# Nanobody design against an acetolactate synthase small subunit

The target is the small subunit of acetolactate synthase from a Candidatus Saccharibacteria bacterium, and the binder is a 125-residue nanobody (VHH). All structures and binding outcomes here come from computational prediction, not measurement.

Target sequence: MKREGDHTYTLTLHVWNRPGVLVRCAQVFNRRSHNIESLHVTASGDEDISIMTITAFGKPAKMHQIVMQLQKIIDVKSVAEHQEA

Starting nanobody: QVQLVESGGGSVQAGGSLRLSCAASGQTSRLAVMGWFRQAPGKEREGVAALLVGDGSTYYADSVKGRFTVSLDNAKNTVYLQMNSLKPEDTALYYCAAARVFRGPGLTVEYYDYWGQGTQVTVSA

Co-folded model of the target and the binder:
Amino acid sequence: MKREGDHTYTLTLHVWNRPGVLVRCAQVFNRRSHNIESLHVTASGDEDISIMTITAFGKPAKMHQIVMQLQKIIDVKSVAEHQEA
Amino acid sequence: QVQLVESGGGSVQAGGSLRLSCAASGQTSRLAVMGWFRQAPGKEREGVAALLVGDGSTYYADSVKGRFTVSLDNAKNTVYLQMNSLKPEDTALYYCAAARVFRGPGLTVEYYDYWGQGTQVTVSA
Repeated sequence: MKREGDHTYTLTLHVWNRPGVLVRCAQVFNRRSHNIESLHVTASGDEDISIMTITAFGKPAKMHQIVMQLQKIIDVKSVAEHQEA
Repeated sequence: QVQLVESGGGSVQAGGSLRLSCAASGQTSRLAVMGWFRQAPGKEREGVAALLVGDGSTYYADSVKGRFTVSLDNAKNTVYLQMNSLKPEDTALYYCAAARVFRGPGLTVEYYDYWGQGTQVTVSA
């Protein structure tokens, strides 16, 4: 549920296509009791890399902390954080 | 660790064009964004353009939209800044920058982890 003062965030992750990457990414949210509004994984142009798109509601500081933890995951190649209106 | 080396700076008359290059080396596989910043004498460093490595999306400062184009050659790990219709106010030291995380709107100095030494661009009236 979106709360007052929350923004909508779309996080685009490029991840190495390996077992366990999805669960490790989801655990970053779970450890913070932060709901994931949607999660999609699609192919990239590279067979070894998948594109994981996560949407969530939250405040900027908490979302940035989540992003910083996501980029530390070894199979996460990169993270793009986009704030929606 | 990532090293960034800019080239292509120089002097040009107003209305002219220059193309800057930034070659990235080292651990480039985890870069999410590469960008260009500039700093004129007596002013703070400001964002010019940024490119998301993953999907090629681009972002520009309002002052350069329509005149500057950022692009990437993935095979060479090199980002370019094509600068057209140059004005004297574009005179600055231009820096290449890169980061492991993109955070919108992508033109904020504090969001970038790696920096080049800068290349001077001078535009005379």

The site spans a target helix (H64, V67, M68, Q71), a loop (I74, V76), the strand from K77 to Q83, and the strand residues H14 and W16. Numbering is sequential along each chain, with no antibody numbering scheme.

In the starting nanobody, CDR3 residues F102 and G104 pair their backbones with the target strand at V79 and E81. Binder V101 rests on target V67 and Q71, and binder R103 meets H64 and E81. From CDR1, S29 hydrogen-bonds to target K77, and R30 to the backbone of I74 and V76.

Each candidate is built on, and compared with, the current lead, meaning the best design so far. Mutations always refer to the binder.

## G104T

G104 in CDR3 makes a backbone hydrogen bond with target E81. The model says G104T strengthens the interface, and the candidate becomes the current lead.

T104 keeps that bond, lies against target H82 and hydrogen-bonds to the backbone of Q83. Binder G54 also gains a bond to target H14. Threonine favors extended backbones and carries a hydroxyl, so it probably helps lengthen the strand pairing.

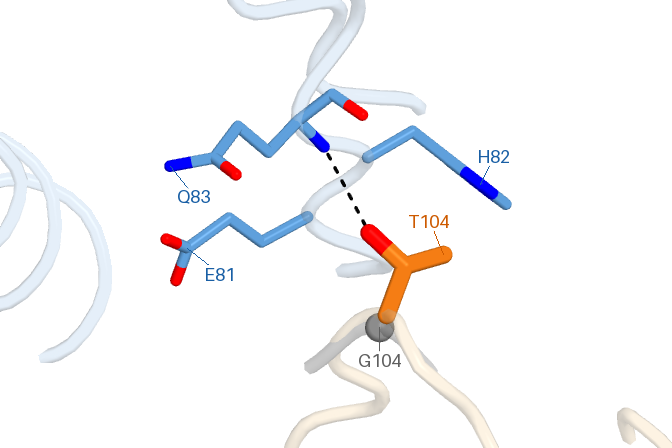
G104T beside target E81, H82 and Q83, with the old side chain in gray, the new one in orange and target residues in blue. Dashes in these pictures mark polar contacts in a single prediction; the text follows the consensus of the predictions, so the two can differ.

## G54Y/R100Y

G54 in CDR2 bonds to target H14 through its backbone, and R100 in CDR3 hydrogen-bonds to target Q71. The G54Y/R100Y variant is predicted to bind far less avidly than the current lead and is dropped.

The model cannot place it with confidence. Two new rings may be hard to fit at once, but no contacts are available to show this.

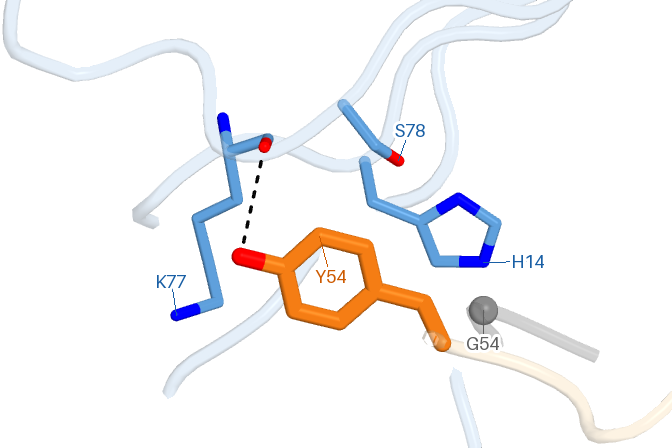
G54Y with target H14, K77 and S78.

## S29Y/G54Y

S29 in CDR1 only grazes target K77 in the current lead, while G54 has its bond to H14. Introducing S29Y/G54Y lowers the predicted affinity, so the lead stands.

Y29 still only grazes K77. Y54 trades the backbone bond for packing on target H14 and K77. These contacts do not clearly explain the decline.

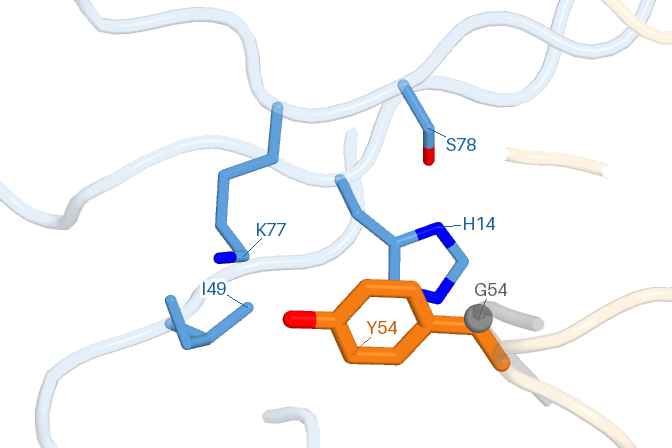
G54Y with target H14, I49, K77 and S78.

## L52E/R100Y/T104S

L52 in CDR2 brushes target A80, R100 bonds to Q71, and T104 engages E81 through Q83. The prediction flags this candidate as probably much looser than the current lead, and it is set aside.

No reliable pose emerges. Serine lacks threonine's methyl group and strand preference, which could matter, but the three mutations cannot be separated.

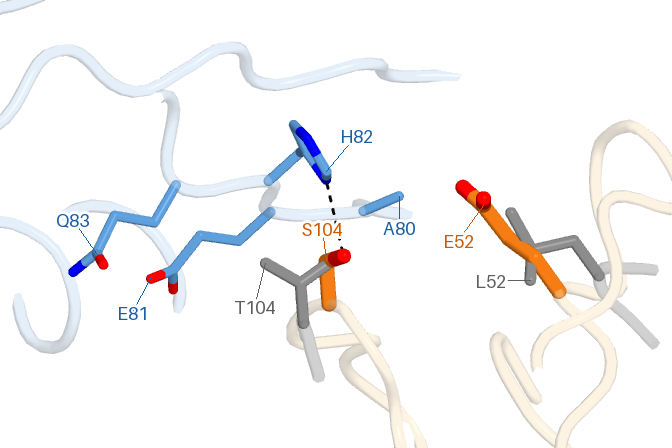
T104S and L52E with target A80, E81, H82 and Q83.

## S29Y

Here the only change is at S29, with its marginal contact to target K77. With S29Y made in this binder, predicted binding goes down, and the lead is unchanged.

The complex is too uncertain to reveal why. Tyrosine here is unfavorable in this background, so it may also account for the decline with S29Y/G54Y.

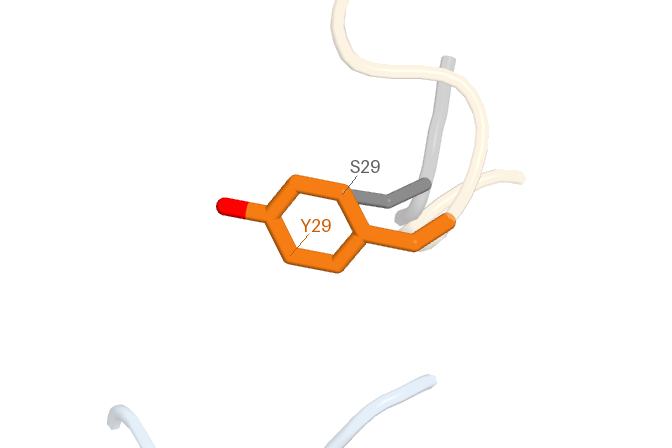
S29Y, with no target residue close enough to be drawn.

## L52E/G54Y/R103F

L52 brushes target A80, and G54 bonds to H14. R103 in CDR3 lies against target H64 and forms a salt bridge with E81. Our calculations indicate that L52E/G54Y/R103F strongly favors complex formation, and all three mutations carry forward.

F103 gives up the salt bridge but covers target V67 and M68 as well as H64 and E81. E52 packs against and hydrogen-bonds to H82, and Y54 rests on H14. Elsewhere, binder R30 settles on K77, R100 pairs with the V79 backbone and Y111 reaches H64, while T104 loses its Q83 bond.

Burying the greasy V67/M68 patch under a ring plausibly outweighs an exposed salt bridge, although the gain belongs to the three mutations together.

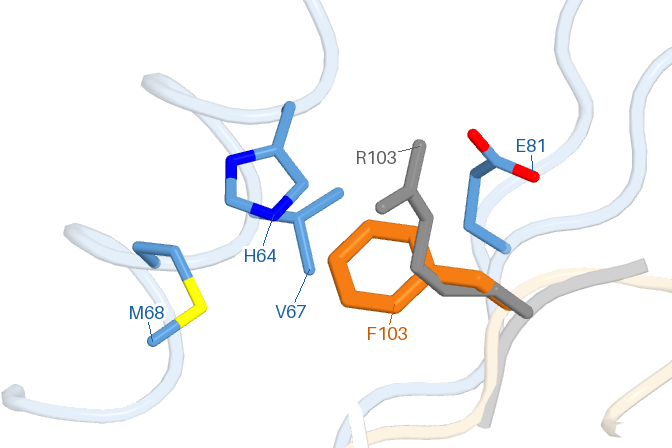
R103F with target H64, V67, M68 and E81.

## R30Q/E52T/F103M

R30 bonds to the target V76 backbone and lies on K77, E52 holds H82, and F103 covers the helix patch. The model says R30Q/E52T/F103M greatly weakens the interface, so the lead stays.

There is no trustworthy pose. Two side chains become shorter and uncharged, and a rigid ring becomes a flexible chain, any of which could loosen the fit.

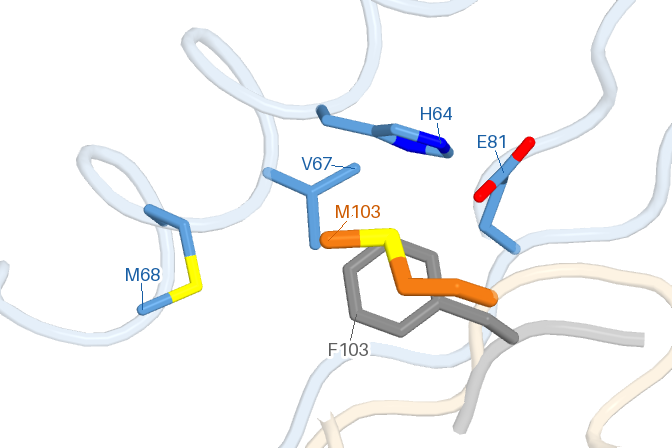
F103M with target H64, V67, M68 and E81.

## S29R/Y54G/Y59L

S29 bonds to target K77 through its backbone, Y54 rests on H14, and Y59 in CDR2 skims H82. This variant is expected to bind far less avidly than the current lead and is not kept.

Its placement is uncertain. Glycine removes the ring that covered target H14, and arginine may bring a positive charge too near K77. Neither explanation is tested separately.

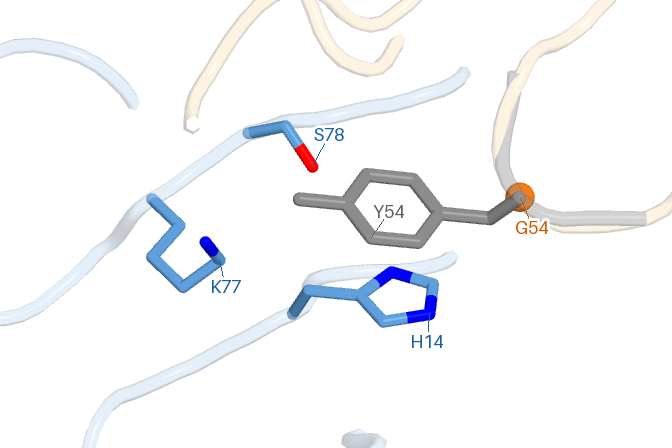
Y54G with target H14, K77 and S78, the variant being laid onto the earlier design's pose.

## S29Y/P105G

S29 has its backbone bond to target K77, and P105 in CDR3 has no lasting target contact. Introducing S29Y/P105G raises the predicted affinity, making this the current lead.

Y29 keeps the bond and packs against target W16. G105 stays off the target, but its neighbor T104 adds a bond to E81 and regains the one to Q83. Binder V101 reaches V79, while R30 loses its packing on K77.

Removing proline may let CDR3 follow the strand more closely. Since S29Y fared worse earlier, its effect seems to depend on the background, or P105G supplies the gain.

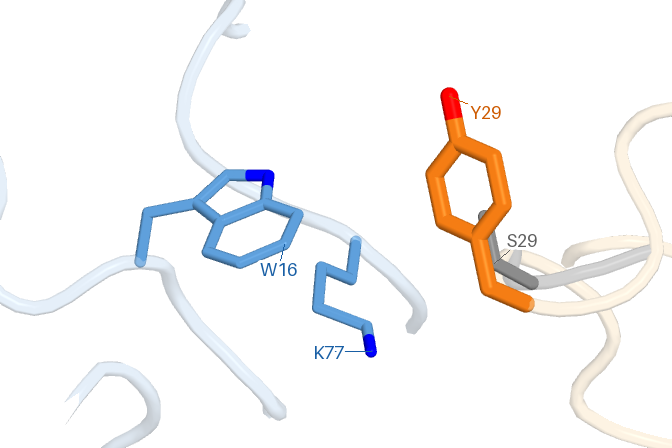
S29Y with target W16 and K77.

## Y54W/T104N/Y111N

Y54 rests on target H14, T104 runs along E81 to Q83, and Y111 in CDR3 lies against H64. The prediction flags the candidate as probably looser than the current lead, which is retained.

W54 keeps the H14 contact and adds a hydrogen bond to target S78. N104 preserves most of threonine's contacts but loses one bond to E81, and N111 scarcely reaches H64. These losses may outweigh the new bond.

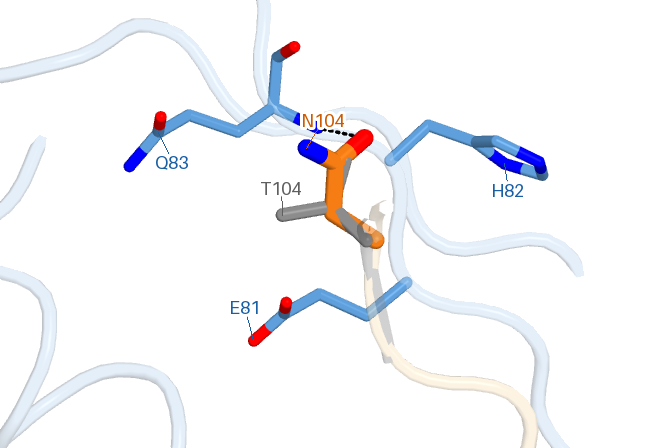
T104N with target E81, H82 and Q83.

## R100Y

R100 hydrogen-bonds to the side chain and backbone of target Q71 and pairs with the V79 backbone. With R100Y alone, predicted binding stays about the same, and the lead is not replaced.

Y100 loses the Q71 bonds but keeps the backbone pairing. Binder R30 gains a bond to the K77 backbone, and T104 loses its packing on H82. The arginine's bonds to Q71 therefore look dispensable in this background.

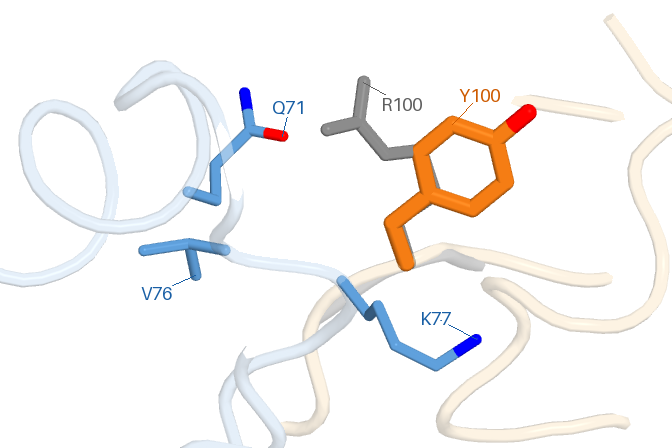
R100Y with target Q71, V76 and K77.

## R100I/F102E

R100 contacts target Q71 and V79. F102 pairs with the backbone of V79 and E81 and lays its ring on A80 and H82. Our calculations indicate that R100I/F102E strongly disfavors complex formation, and it is discarded.

No dependable pose results. As position 100 has tolerated one substitution, F102E is the likelier cause: it replaces a packed ring with a negative charge near target E81. Isoleucine could still contribute.

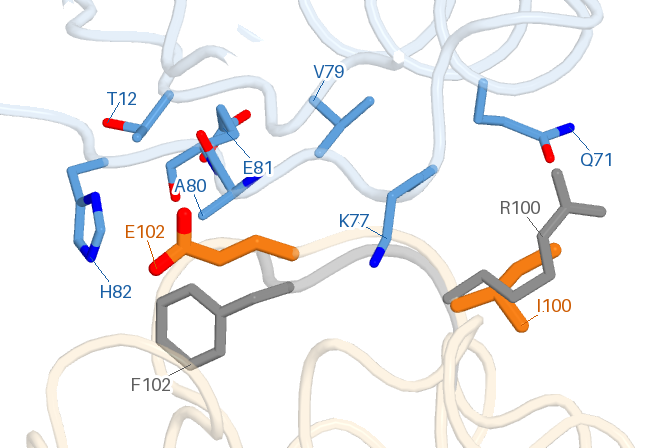
F102E and R100I with target T12, Q71, K77, V79, A80, E81 and H82, the variant being laid onto the earlier design's pose.

## R100S/F103Q/T104F

R100 contacts target Q71 and V79, F103 covers the helix patch, and T104 follows the strand. The model says R100S/F103Q/T104F severely weakens the interface, leaving the lead in place.

The model finds no convincing arrangement. Polar glutamine is probably a poor cover for target V67 and M68, and phenylalanine at 104 has no hydroxyl to offer the strand.

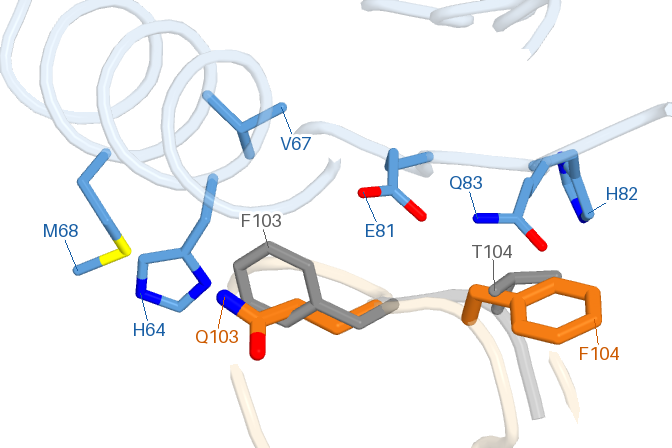
T104F and F103Q with target H64, V67, M68, E81, H82 and Q83, the variant being laid onto the earlier design's pose.

## Y29E/D55N

Y29 lies against target W16 and bonds to K77 through its backbone. D55 in CDR2 has no consistent target contact. The Y29E/D55N variant is predicted to bind more avidly than the current lead, and takes its place.

E29 leaves W16, keeps the backbone bond and packs along K77. N55 just brushes target H82. Binder R30 now bonds to the I74 backbone and lies on K77 again. An acidic side chain may suit the lysine's surroundings, although no salt bridge appears and D55N may share the credit.

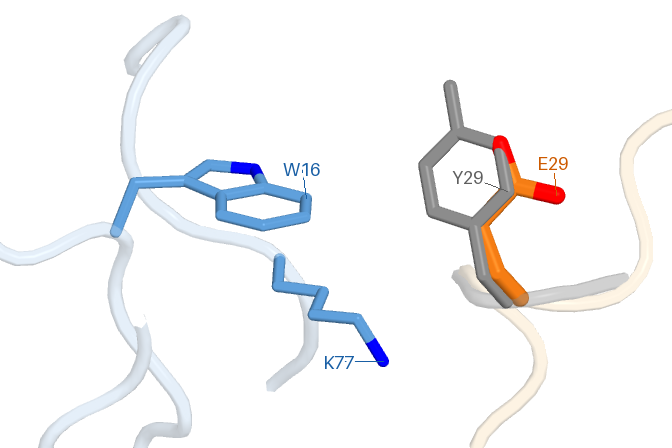
Y29E with target W16 and K77.

## E52D/N55K

E52 hydrogen-bonds to target H82, which N55 only brushes. Introducing E52D/N55K sharply lowers the predicted affinity, so neither mutation is kept.

D52 loses the bond and merely grazes A80 and H82, while K55 packs against H82. Binder T104 gains a bond to the E81 backbone, but three contacts disappear: R30 to target I74, Y54 to K77 and V101 to V79. Aspartate is probably too short to hold H82, and the lysine may also shift the pose.

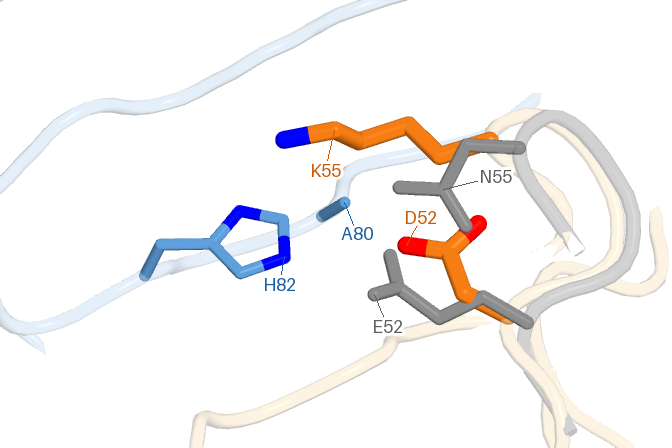
E52D and N55K with target A80 and H82.

## E29D/R100Y/Y111M

E29 lies along target K77, and Y111 rests on H64. In this lead, R100 only skims Q71, S78 and V79. The prediction flags the candidate as probably much looser than the current lead, and it is dropped.

D29 forms a salt bridge with K77, and Y100 packs on Q71 and pairs with V79. However, M111 has no stable contact, and the bonds from binder R30 to I74 and Y54 to K77 are lost. Uncovering target H64 is a plausible cost, consistent with the candidate carrying Y111N. The new contacts do not appear to compensate.

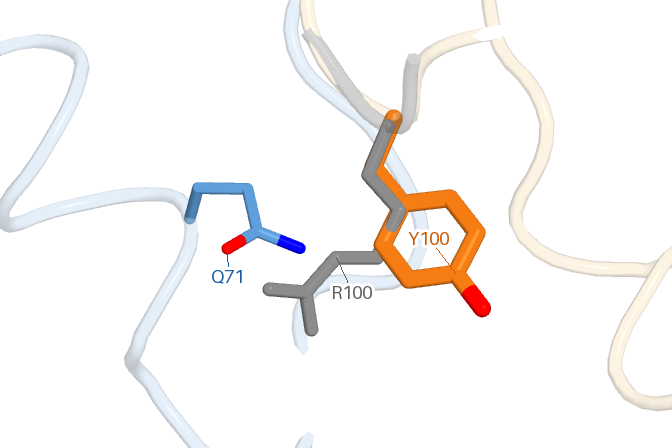
R100Y with target Q71.

## R30V/Y54D

R30 bonds to the backbone of target I74 and V76 and lies on K77. Y54 rests on H14 and hydrogen-bonds to K77. With R30V/Y54D, predicted binding goes down steeply, and the lead stands.

V30 hardly reaches K77 and S78. D54 packs against and bonds to H14 but loses K77. Binder R100 picks up bonds to the V76 and K77 backbone, apparently without making up the loss. Valine has neither arginine's reach nor its hydrogen-bond donors, which probably matters alongside the missing ring at 54.

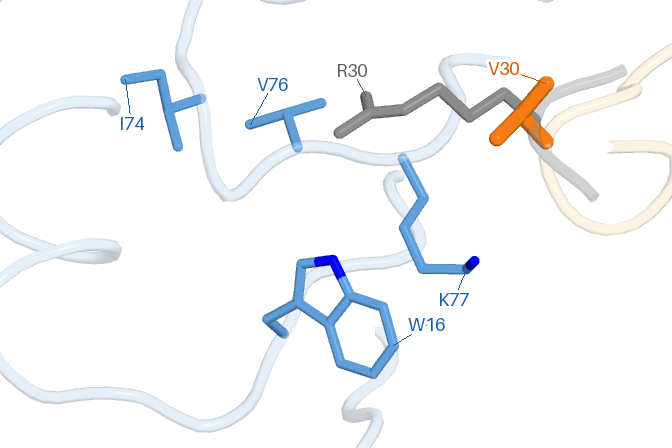
R30V with target W16, I74, V76 and K77.

## V101W

V101 in CDR3 sits among target V67, Q71 and V79. Our calculations indicate that V101W strongly disfavors complex formation, so the lead is kept.

The variant has no well-defined pose. With only one mutation involved, the likely reason is that tryptophan is too large for the space between helix and strand.

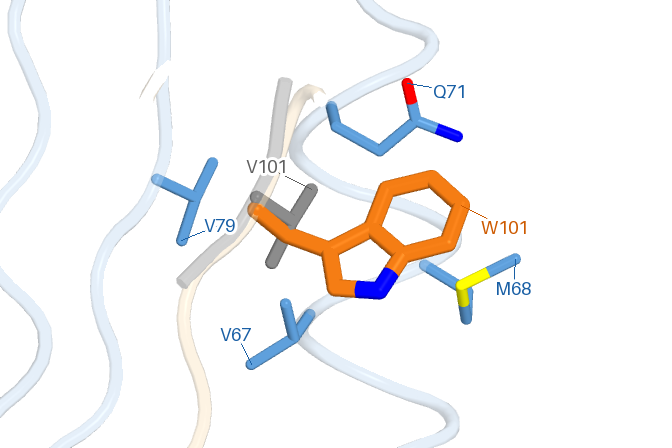
V101W with target V67, M68, Q71 and V79.

## The final design

The best design is the one produced by Y29E/D55N. Relative to the start it carries S29E/L52E/G54Y/D55N/R103F/G104T/P105G. It is predicted to bind far better, with a confidently modelled interface.

Final nanobody: QVQLVESGGGSVQAGGSLRLSCAASGQTERLAVMGWFRQAPGKEREGVAALEVYNGSTYYADSVKGRFTVSLDNAKNTVYLQMNSLKPEDTALYYCAAARVFFTGGLTVEYYDYWGQGTQVTVSA

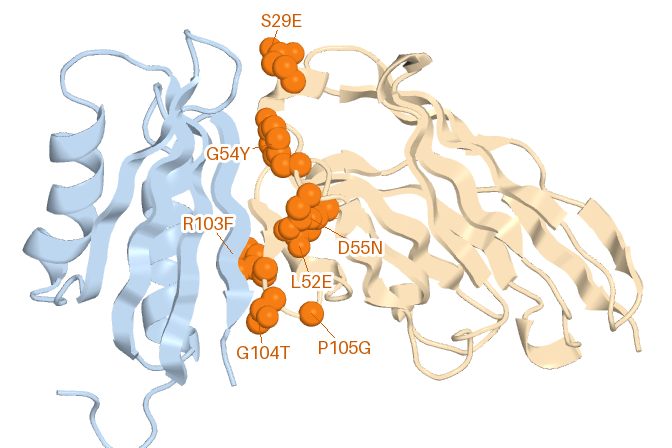
The whole final complex, with the target in pale blue, the binder in pale orange and side chains that differ from the start as orange spheres.

## What this target wants from a binder

The predictions favor a CDR3 that pairs with the target strand at V79 and E81, through binder positions 102 and 104. They favor a small hydrophobic residue at 101, phenylalanine at 102 over target A80 and H82, and another at 103 over V67 and M68. Threonine at 104 extends the contact to Q83, and tyrosine at 111 covers H64.

Around this core, the preferred design has binder R30 reaching the target loop backbone, E29 beside K77, E52 bonding to H82 and Y54 on H14. Position 100 can tolerate tyrosine, and the best choice at 29 appears to depend on the rest of the binder.

The predictions argue against tryptophan at 101, polar replacements for the rings at 102 and 103, shorter side chains at 30 and 52, and loss of the rings at 54 and 111. Only S29Y, R100Y, V101W and G104T are tested as single mutations, so the other preferences are inferences from combinations.